# Tuning an antibody against a yeast Myb-like domain

The target is the Myb-like domain of the RNA polymerase I termination factor from Saccharomyces cerevisiae. The site is a mostly helical surface that mixes hydrophobic and charged side chains, and the binder is an antibody Fv.

Target sequence: KFTPSEENALDQFIEEYMKIRGLDRRQMCERIWSTDGVIRDGFWANISKVLPYRTRSSIYKHIRRKY

Starting design: VH: EVQLVESGGGLVQPGGSLRLSCAASGFSFLMYGINWVRQAPGKGLEWVGEIILLFPSHTTHYAESVKGRFTISRDDSKNSLYLQMNSLKTEDTAVYYCARTSRFNFDPTPNKYNADPWGQGTTVTVSS VL: DIVMTQTPLSLSVTPGQPASISCKSSQSLLDSEGKTKLNWVLQKPGQSPQRLIYEVSKRDSGVPDRFSGSGSGTDFTLKISRVEAEDVGVYYCMQSLEGLTFGQGTKLEIK

Predicted structure:
């Protein structure tokens, strides 16, 4: 269960990632929902650094539910 | 539209204090380390310190030459950083820049957003 | 503490000729994810510094392809294939692994 401040931090990361990669919202959702687990640029590894005490799996499930 | 704007420089006597500001726009501090870098007249670039967000808090690191005298802080409501400089010495005379660095490793698409700008600098003169 | 050593400290080049700047770090700049945190920064006369190259060899947006970076381990090189008048300024290598540390700078001038 993620707190509002944790959710805000994850949202900020995604917004910045979109700017860094030049993605629009649709493209971002497509990357998040890739089922082959192979975002080669390390998206999931990097977003996990935002909340280092959370597991990658819990962040992955939360983001995919939200997006 | 990514910008960093330093302010707060001026003339101060040795032993005095001064607070510099770095106002950021067009990006969130979360994704970046923010650094203070200075340049004494006619000299090269010298790192002063950094602030890095480590949720739920942050961490700061300083060059040995300023430890104990300088403090970096932030105000998230204003998307701003501060450099509090105490016990100033004449060797602290410099142009002070803030600069962002990426905290995360991934291959960016080239665009204006990824060019990691430096501010224009603010001048501090410590003179007896 | 990471020390960055840059050579030469001054370089005078005829327009259209190549230039090369060397940088050595006192230790590896490799991070835990396999990226080498070596950057090149240019400060043109009267301007703020601007980053040209990150991760050894990657050019920032808008940087002409006559600029190239290379290196491995602790030895790095910036090359300009054909120097132009707009390239004058001071070039710094900069590590971004632990804080930021700069080489002494190389002043590039046109003959």
């Amino acid at each position: 269960k993620f707190t509002p401040s944790e959710e805000n931090a994850l949202d900020q990361f995604i917004e910045e990632y979109m700017k860094i990669r030049g993605l629009d919202r649709r493209q971002m959702c497509e990357r998040i929902w890739s089922t082959d687990g192979v975002i080669r640029d390390g998206f999931w590894a990097n977003i996990s650094k935002v909340l280092p005490y959370r597991t990658r799996s819990s962040i992955y499930k939360h983001i995919r539910r939200k997006y | 539209e990514v910008q960093l704007v330093e302010s707060g420089g001026g003339l101060v006597q040795p032993g005095g204090s001064l607070r510099l500001s770095c106002a950021a726009s067009g990006f969130s501090f979360l994704m970046y380390g923010i650094n203070w870098v200075r340049q004494a007249p006619g000299k090269g670039l010298e790192w002063v310190g950094e602030i890095i967000l480590l949720f739920p808090s942050h961490t700061t690191h300083y060059a040995e030459s300023v430890k104990g005298r300088f403090t970096i802080s932030r105000d998230d409501s204003k998307n701003s950083l501060y450099l509090q400089m105490n016990s100033l010495k004449t060797e602290d005379t410099a142009v002070y820049y803030c600069a962002r660095t990426s905290r995360f490793n991934f291959d960016p698409t080239p665009n204006k957003y990824n060019a990691d700008p430096w501010g224009q600098g603010t001048t501090v003169t410590v003179s007896s | 503490d990471i020390v960055m050593t840059q050579t030469p400290l001054s370089l005078s080049v005829t327009p259209g000729q190549p230039a090369s700047i060397s940088c050595k770090s006192s230790q590896s700049l490799l991070d835990s994810e396999g990226k080498t945190k070596l950057n090149w920064v240019l400060q043109k006369p009267g301007q703020s510094p601007q980053r040209l190259i990150y991760e050894v060899s990657k050019r920032d947006s808008g940087v002409p392809d006559r600029f190239s970076g290379s290196g491995s381990g602790t030895d790095f090189t910036l090359k300009i294939s054909r120097v132009e008048a707009e390239d004058v300024g001071v070039y710094y290598c900069m590590q971004s692994l632990e804080g930021l540390t700069f080489g002494q700078g190389t002043k590039l001038e046109i003959k």

Every structure and every verdict on binding here is computed, not measured. Numbering is sequential along each chain; H: and L: mark the binder's heavy and light chains, and target residues have no prefix. Each mutant is made from the best design so far, the parent.

## CDR-H3 and its neighbours

The first mutant is H:p.Arg103Asp + H:p.Thr109Gln. H:Arg103 grazes Lys49, while H:Thr109 hydrogen-bonds to the backbone of Ile20 and Arg21. Predicted binding after these swaps is far weaker, so the starting design stays. No reliable pose emerges, leaving no contacts to show which swap is responsible.

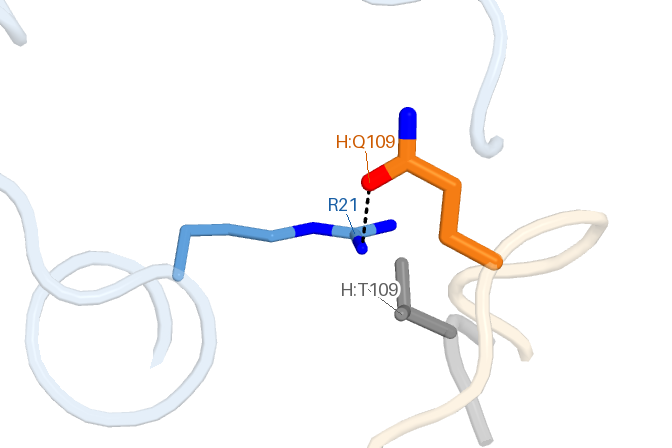
H:p.Thr109Gln near Arg21, with the old binder laid onto the new pose, the old side chain gray, the new one orange and the target blue. In every panel, a dashed line is a polar contact in that particular model; the discussion ignores those that don't recur across predictions.

In H:p.Met31Leu + H:p.Asn114Tyr, the outgoing methionine lies against Phe13 and Glu16, and the asparagine bonds to the backbone of Ile20. The prediction places this mutant slightly above the parent, and both swaps carry forward. H:Leu31 adds Gln12 to the methionine's contacts, whereas H:Tyr114 only brushes Ile20. Hydrogen bonds appear from H:Arg103 to Lys49 and from H:Asn111 to Ile20, so the gain may partly reflect CDR-H3 resettling.

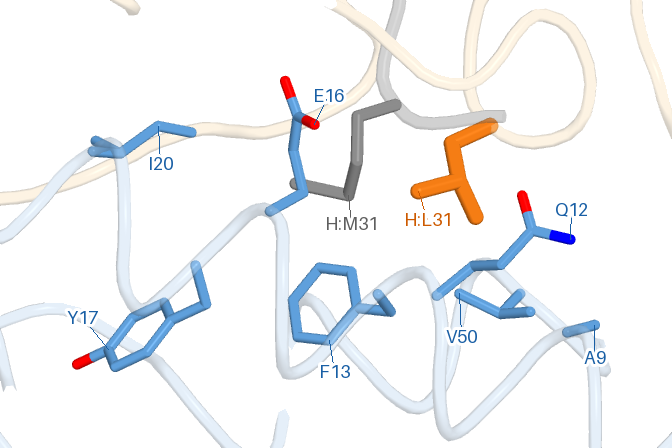
H:p.Met31Leu among target residues including Gln12, Phe13, Glu16 and Val50.

H:p.Asn105Ser + L:p.Glu33Lys changes an asparagine whose backbone bonds to Asn46 and a glutamate salt-bridged to Lys49. It leaves the modelled hold far looser than the parent's, with no dependable pose. Putting a positive charge opposite Lys49 is a plausible cause, though the serine may contribute.

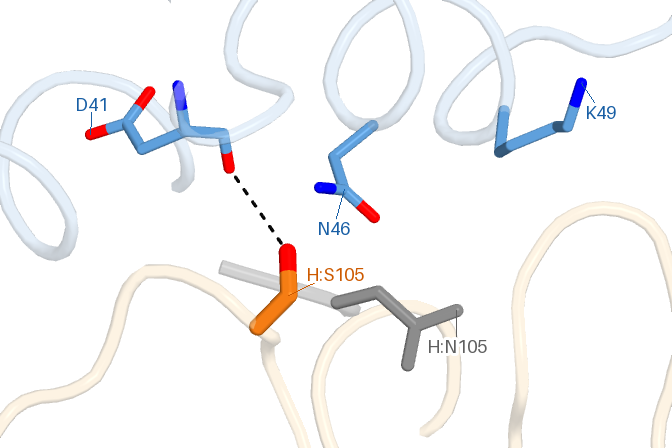
H:p.Asn105Ser with Asp41, Asn46 and Lys49.

Next is H:p.Asp107Pro + H:p.Tyr114Asn. The backbone of H:Asp107 bonds to Arg21 and Asp41, and H:Tyr114 skims Ile20. Computed binding is probably weaker, and the parent stays. H:Asn114 rests on Ile20, while H:Pro107 touches Asp41 without the old hydrogen bonds. Proline lacks an amide hydrogen and restricts the backbone, which may suit this spot poorly.

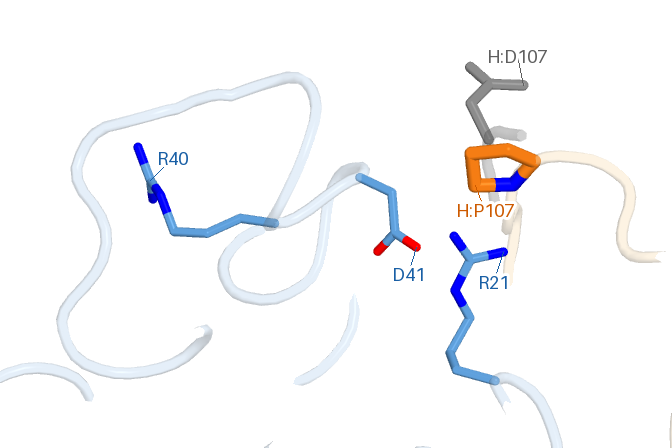
H:p.Asp107Pro with Arg21, Arg40 and Asp41.

H:p.Leu31Ile + H:p.Phe104Trp alters residues that share Phe13. The leucine also meets Gln12 and Glu16, and the phenylalanine meets Asn46, Lys49 and Val50. Modelling puts the mutant about level with the parent, which is retained. Isoleucine keeps the same partners, and tryptophan keeps all but Lys49, suggesting some tolerance for similar hydrophobic shapes.

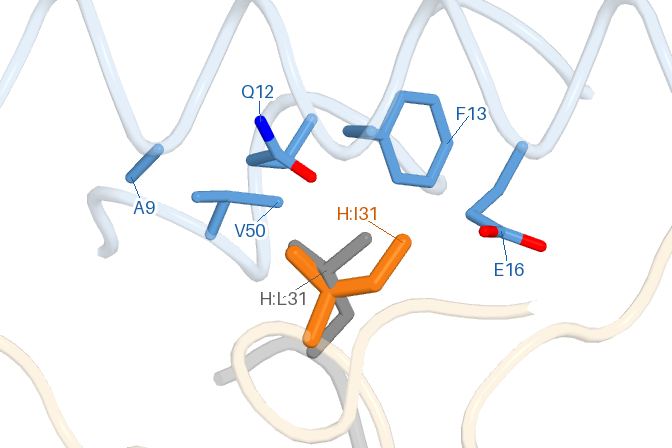
H:p.Leu31Ile with Gln12, Phe13 and Glu16.

## Aromatic side chains across the site

H:p.Phe55Met + H:p.Tyr113Asp replaces a CDR-H2 ring nestled among Ser5, Glu6, Ala9, Leu51 and Tyr53, and a tyrosine lying on Lys19 and Ile20. The expected hold is looser than the parent's. H:Met55 misses Ala9, H:Asp113 makes no lasting contact, and CDR-H3 loses backbone bonds to Arg21, Asp41 and Lys49. Either ring may supply packing that its replacement cannot.

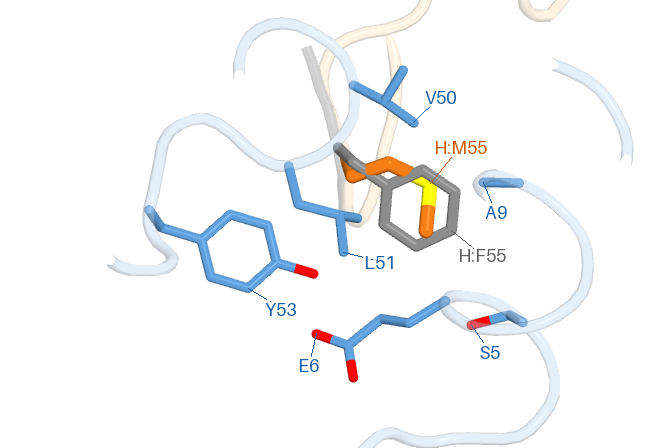
H:p.Phe55Met with Ser5, Glu6, Ala9, Leu51 and Tyr53.

H:p.Tyr32Arg + H:p.Tyr113Phe changes a tyrosine hydrogen-bonded to Glu16, along with the one on Lys19 and Ile20. Binding is predicted to be far weaker, and the binder finds no convincing pose. Arginine near a glutamate looks attractive on paper, but charge may not substitute for the ring's fit. The hydroxyl lost from H:Tyr113 could also matter.

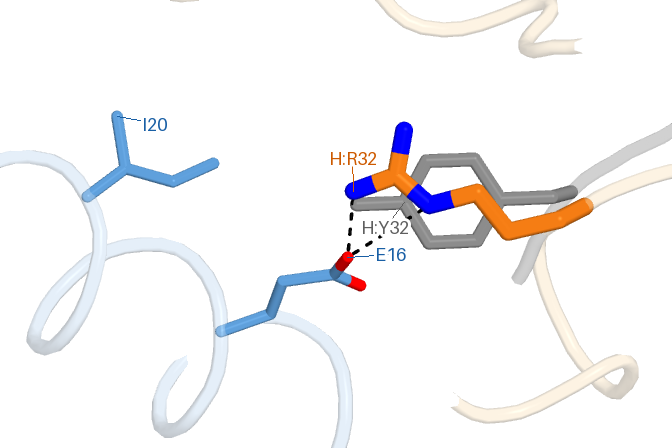
H:p.Tyr32Arg with Glu16 and Ile20.

In H:p.Phe104Asp + H:p.Thr109Phe, the original ring sits against Phe13, Asn46, Lys49 and Val50, and the threonine by now only grazes Arg21. The calculation ranks this mutant far below the parent, without a trustworthy pose. Burying a carboxylate against Phe13 and Val50 is likely costly, although the bulk of H:Phe109 cannot be excluded.

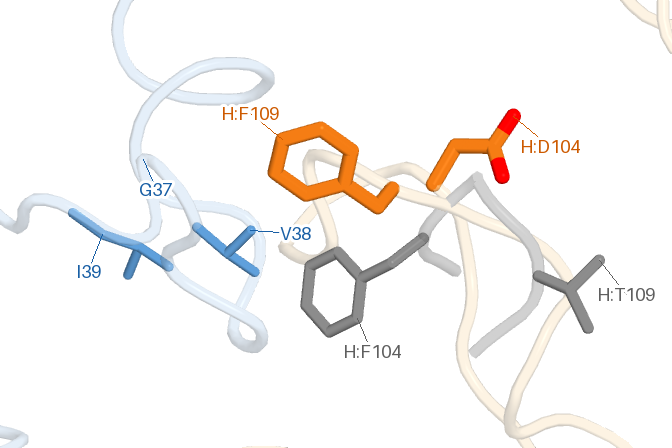
H:p.Phe104Asp + H:p.Thr109Phe, the old binder laid onto the new pose, with Gly37, Val38 and Ile39.

## CDR-H3 between Ile20 and Lys49

H:p.Asn105Asp + H:p.Thr109Pro involves the backbone bond to Asn46 and the light touch on Arg21, respectively. It leaves the predicted hold about as it was and is not kept. Both contacts survive, and H:Asp105 gains a salt bridge to Lys49. Losses elsewhere, including the bond from H:Asn111 to Ile20, may offset it.

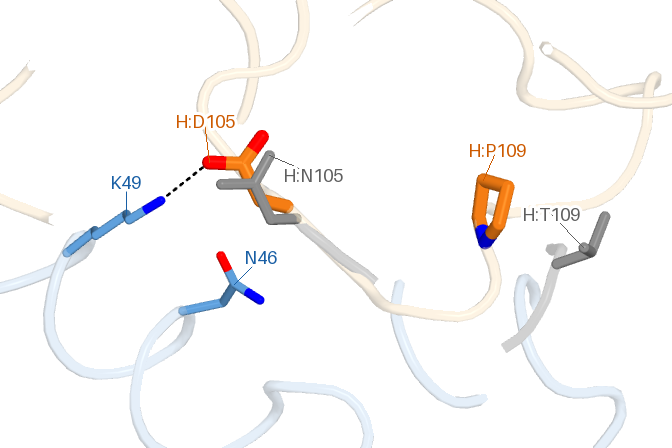
H:p.Asn105Asp + H:p.Thr109Pro with Asn46 and Lys49.

H:p.Leu31Ile + H:p.Asn111Trp changes the leucine on Gln12, Phe13 and Glu16, and an asparagine bonded to the backbone of Lys19 and Ile20. Modelled binding is about the same, so the parent stays. Isoleucine again preserves its partners, while H:Trp111 shifts to Arg21 and Gly22 and H:Lys112 picks up a backbone bond to Ile20. This edge seems able to trade contacts.

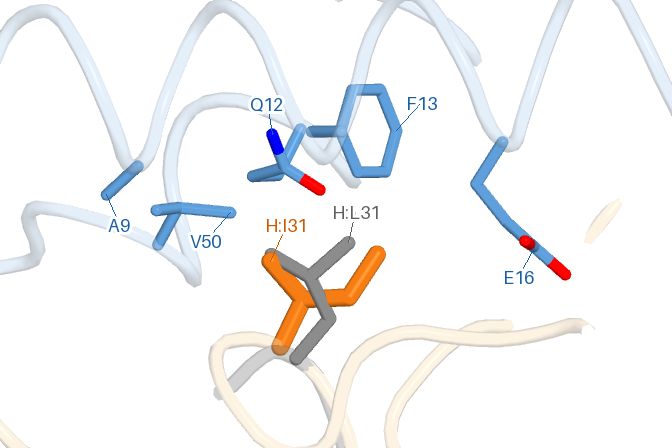
H:p.Leu31Ile with Ala9, Gln12, Phe13, Glu16 and Val50.

In H:p.Arg103Pro + L:p.Lys58Asn, the arginine bonds to Lys49 through its backbone, and the CDR-L2 lysine has no persistent target contact. The prediction puts this mutant far above the parent, and both swaps carry forward. H:Pro103 keeps the bond, L:Asn58 stays off the target, and some contacts elsewhere vanish, so contacts do not explain the gain. Proline might stiffen the loop, but the swaps are not tested separately.

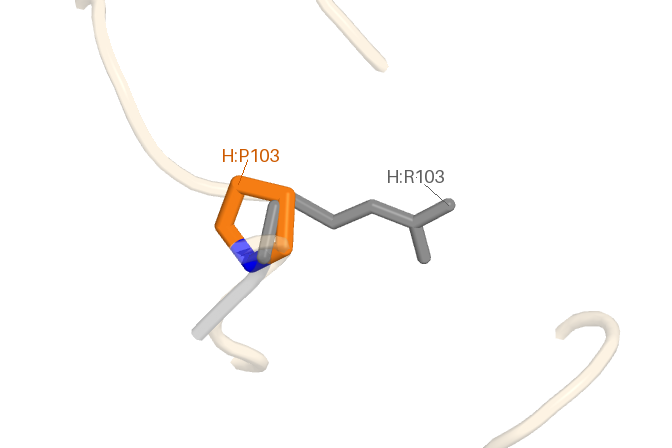
H:p.Arg103Pro, with no target residue close enough to draw.

## In and around the heavy-chain loops

H:p.Gly33Leu + H:p.Ile52Thr changes CDR-H1 and CDR-H2 residues that do not consistently touch the target. The computed hold is tighter, making this the new parent. Neither replacement engages the target, but H:Pro56 now meets Tyr53 and H:Phe106 regains Ile20, while H:Leu31 lets go of Gln12. An indirect effect on loop shape seems likely.

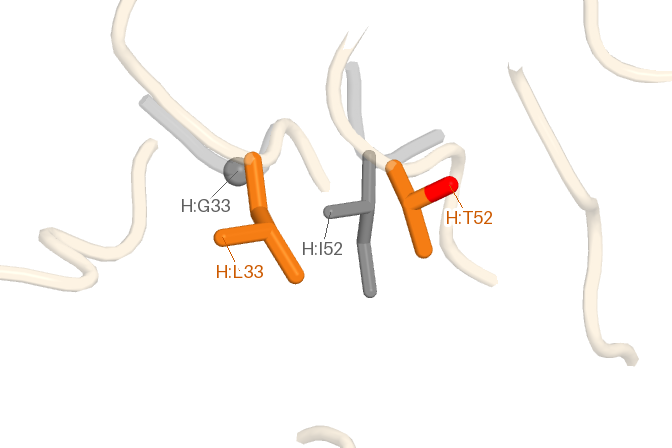
H:p.Gly33Leu + H:p.Ile52Thr, with no target residue near enough to show.

H:p.Ser28Arg + H:p.Tyr32His replaces residues that both hydrogen-bond to Glu16, the serine also touching Gln12. Expected binding is weaker than the parent's. H:Arg28 forms a salt bridge with Glu15, but H:His32 loses steady contact and neither bonds to Glu16. The new charge pair apparently cannot repay that loss.

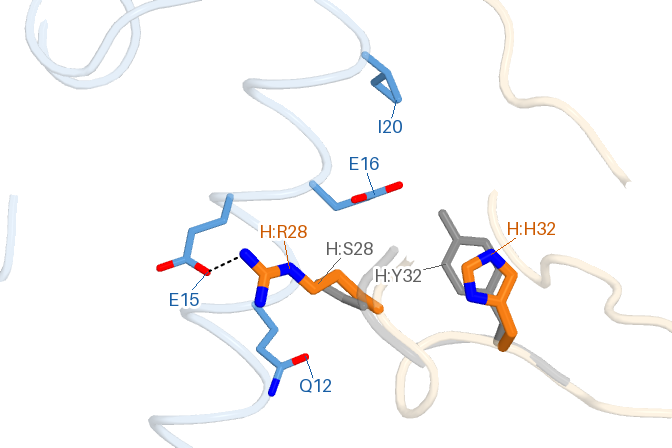
H:p.Ser28Arg + H:p.Tyr32His with Gln12, Glu15, Glu16 and Ile20.

H:p.Pro103Arg + H:p.Asn105Asp alters residues whose backbones bond to Lys49 and Asn46, respectively. Modelling places it below the parent. Both bonds persist and arginine adds contact with Lys49, though H:Tyr114 leaves Ile20. Since H:Asp105 was tolerated in an earlier pair, losing proline's constraint is the likelier cause.

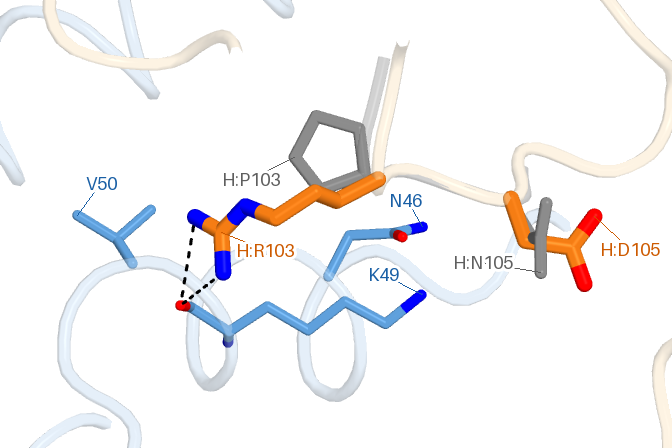
H:p.Pro103Arg + H:p.Asn105Asp with Asn46, Lys49 and Val50.

In H:p.Asn105Asp + H:p.Asp107Asn, the old residues make backbone bonds to Asn46 and Asp41, respectively. The predicted hold is essentially unchanged, and the parent stays. H:Asp105 keeps its bond, while H:Asn107 loses Asp41 and merely brushes Arg21. New contacts from H:Ser28 to Gln12 and from H:Pro110 to Arg21 may compensate.

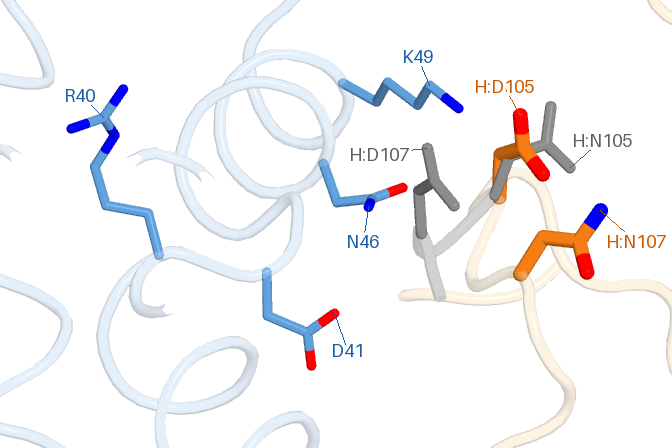
H:p.Asn105Asp + H:p.Asp107Asn with Arg40, Asp41, Asn46 and Lys49.

## The whole interface

The best design carries H:p.Met31Leu + H:p.Gly33Leu + H:p.Ile52Thr + H:p.Arg103Pro + H:p.Asn114Tyr + L:p.Lys58Asn. Its predicted binding is far better than the starting design's, with moderate confidence in the modelled interface.

Final design: VH: EVQLVESGGGLVQPGGSLRLSCAASGFSFLLYLINWVRQAPGKGLEWVGEITLLFPSHTTHYAESVKGRFTISRDDSKNSLYLQMNSLKTEDTAVYYCARTSPFNFDPTPNKYYADPWGQGTTVTVSS VL: DIVMTQTPLSLSVTPGQPASISCKSSQSLLDSEGKTKLNWVLQKPGQSPQRLIYEVSNRDSGVPDRFSGSGSGTDFTLKISRVEAEDVGVYYCMQSLEGLTFGQGTKLEIK

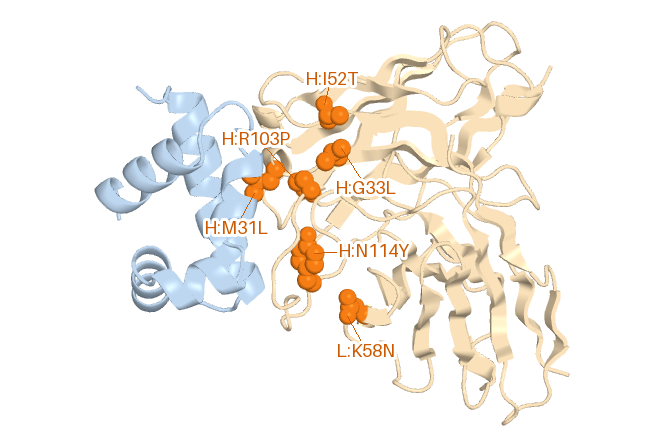
The final complex, with the target pale blue, the binder pale orange and side chains that differ from the start as orange spheres.

The predictions favor a hydrophobic centre: H:Leu31 and H:Phe104 over Phe13 and Val50, H:Phe106 against Phe13, Tyr17 and Ile20, and H:Phe55 beside Ala9, Leu51 and Tyr53. H:Ile31 and H:Trp104 appear tolerated. Around that centre, they favor H:Ser28 and H:Tyr32 hydrogen-bonding to Glu16, an acidic L:Glu33 opposite Lys49, and a CDR-H3 backbone that reaches Asn46 and Lys49. The clearest predicted gains come from H:Pro103 with L:Asn58 and from H:Leu33 with H:Thr52, pairs that add no target contact of their own and may instead shape the loops.

They disfavor replacing interface aromatics with charged residues, reversing the charge of L:Glu33, and giving up the hydrogen bonds to Glu16, though each warning rests on paired swaps. Neither mutant that gains a salt bridge improves predicted binding, so a new charge pair alone is a poor reason to keep a swap here.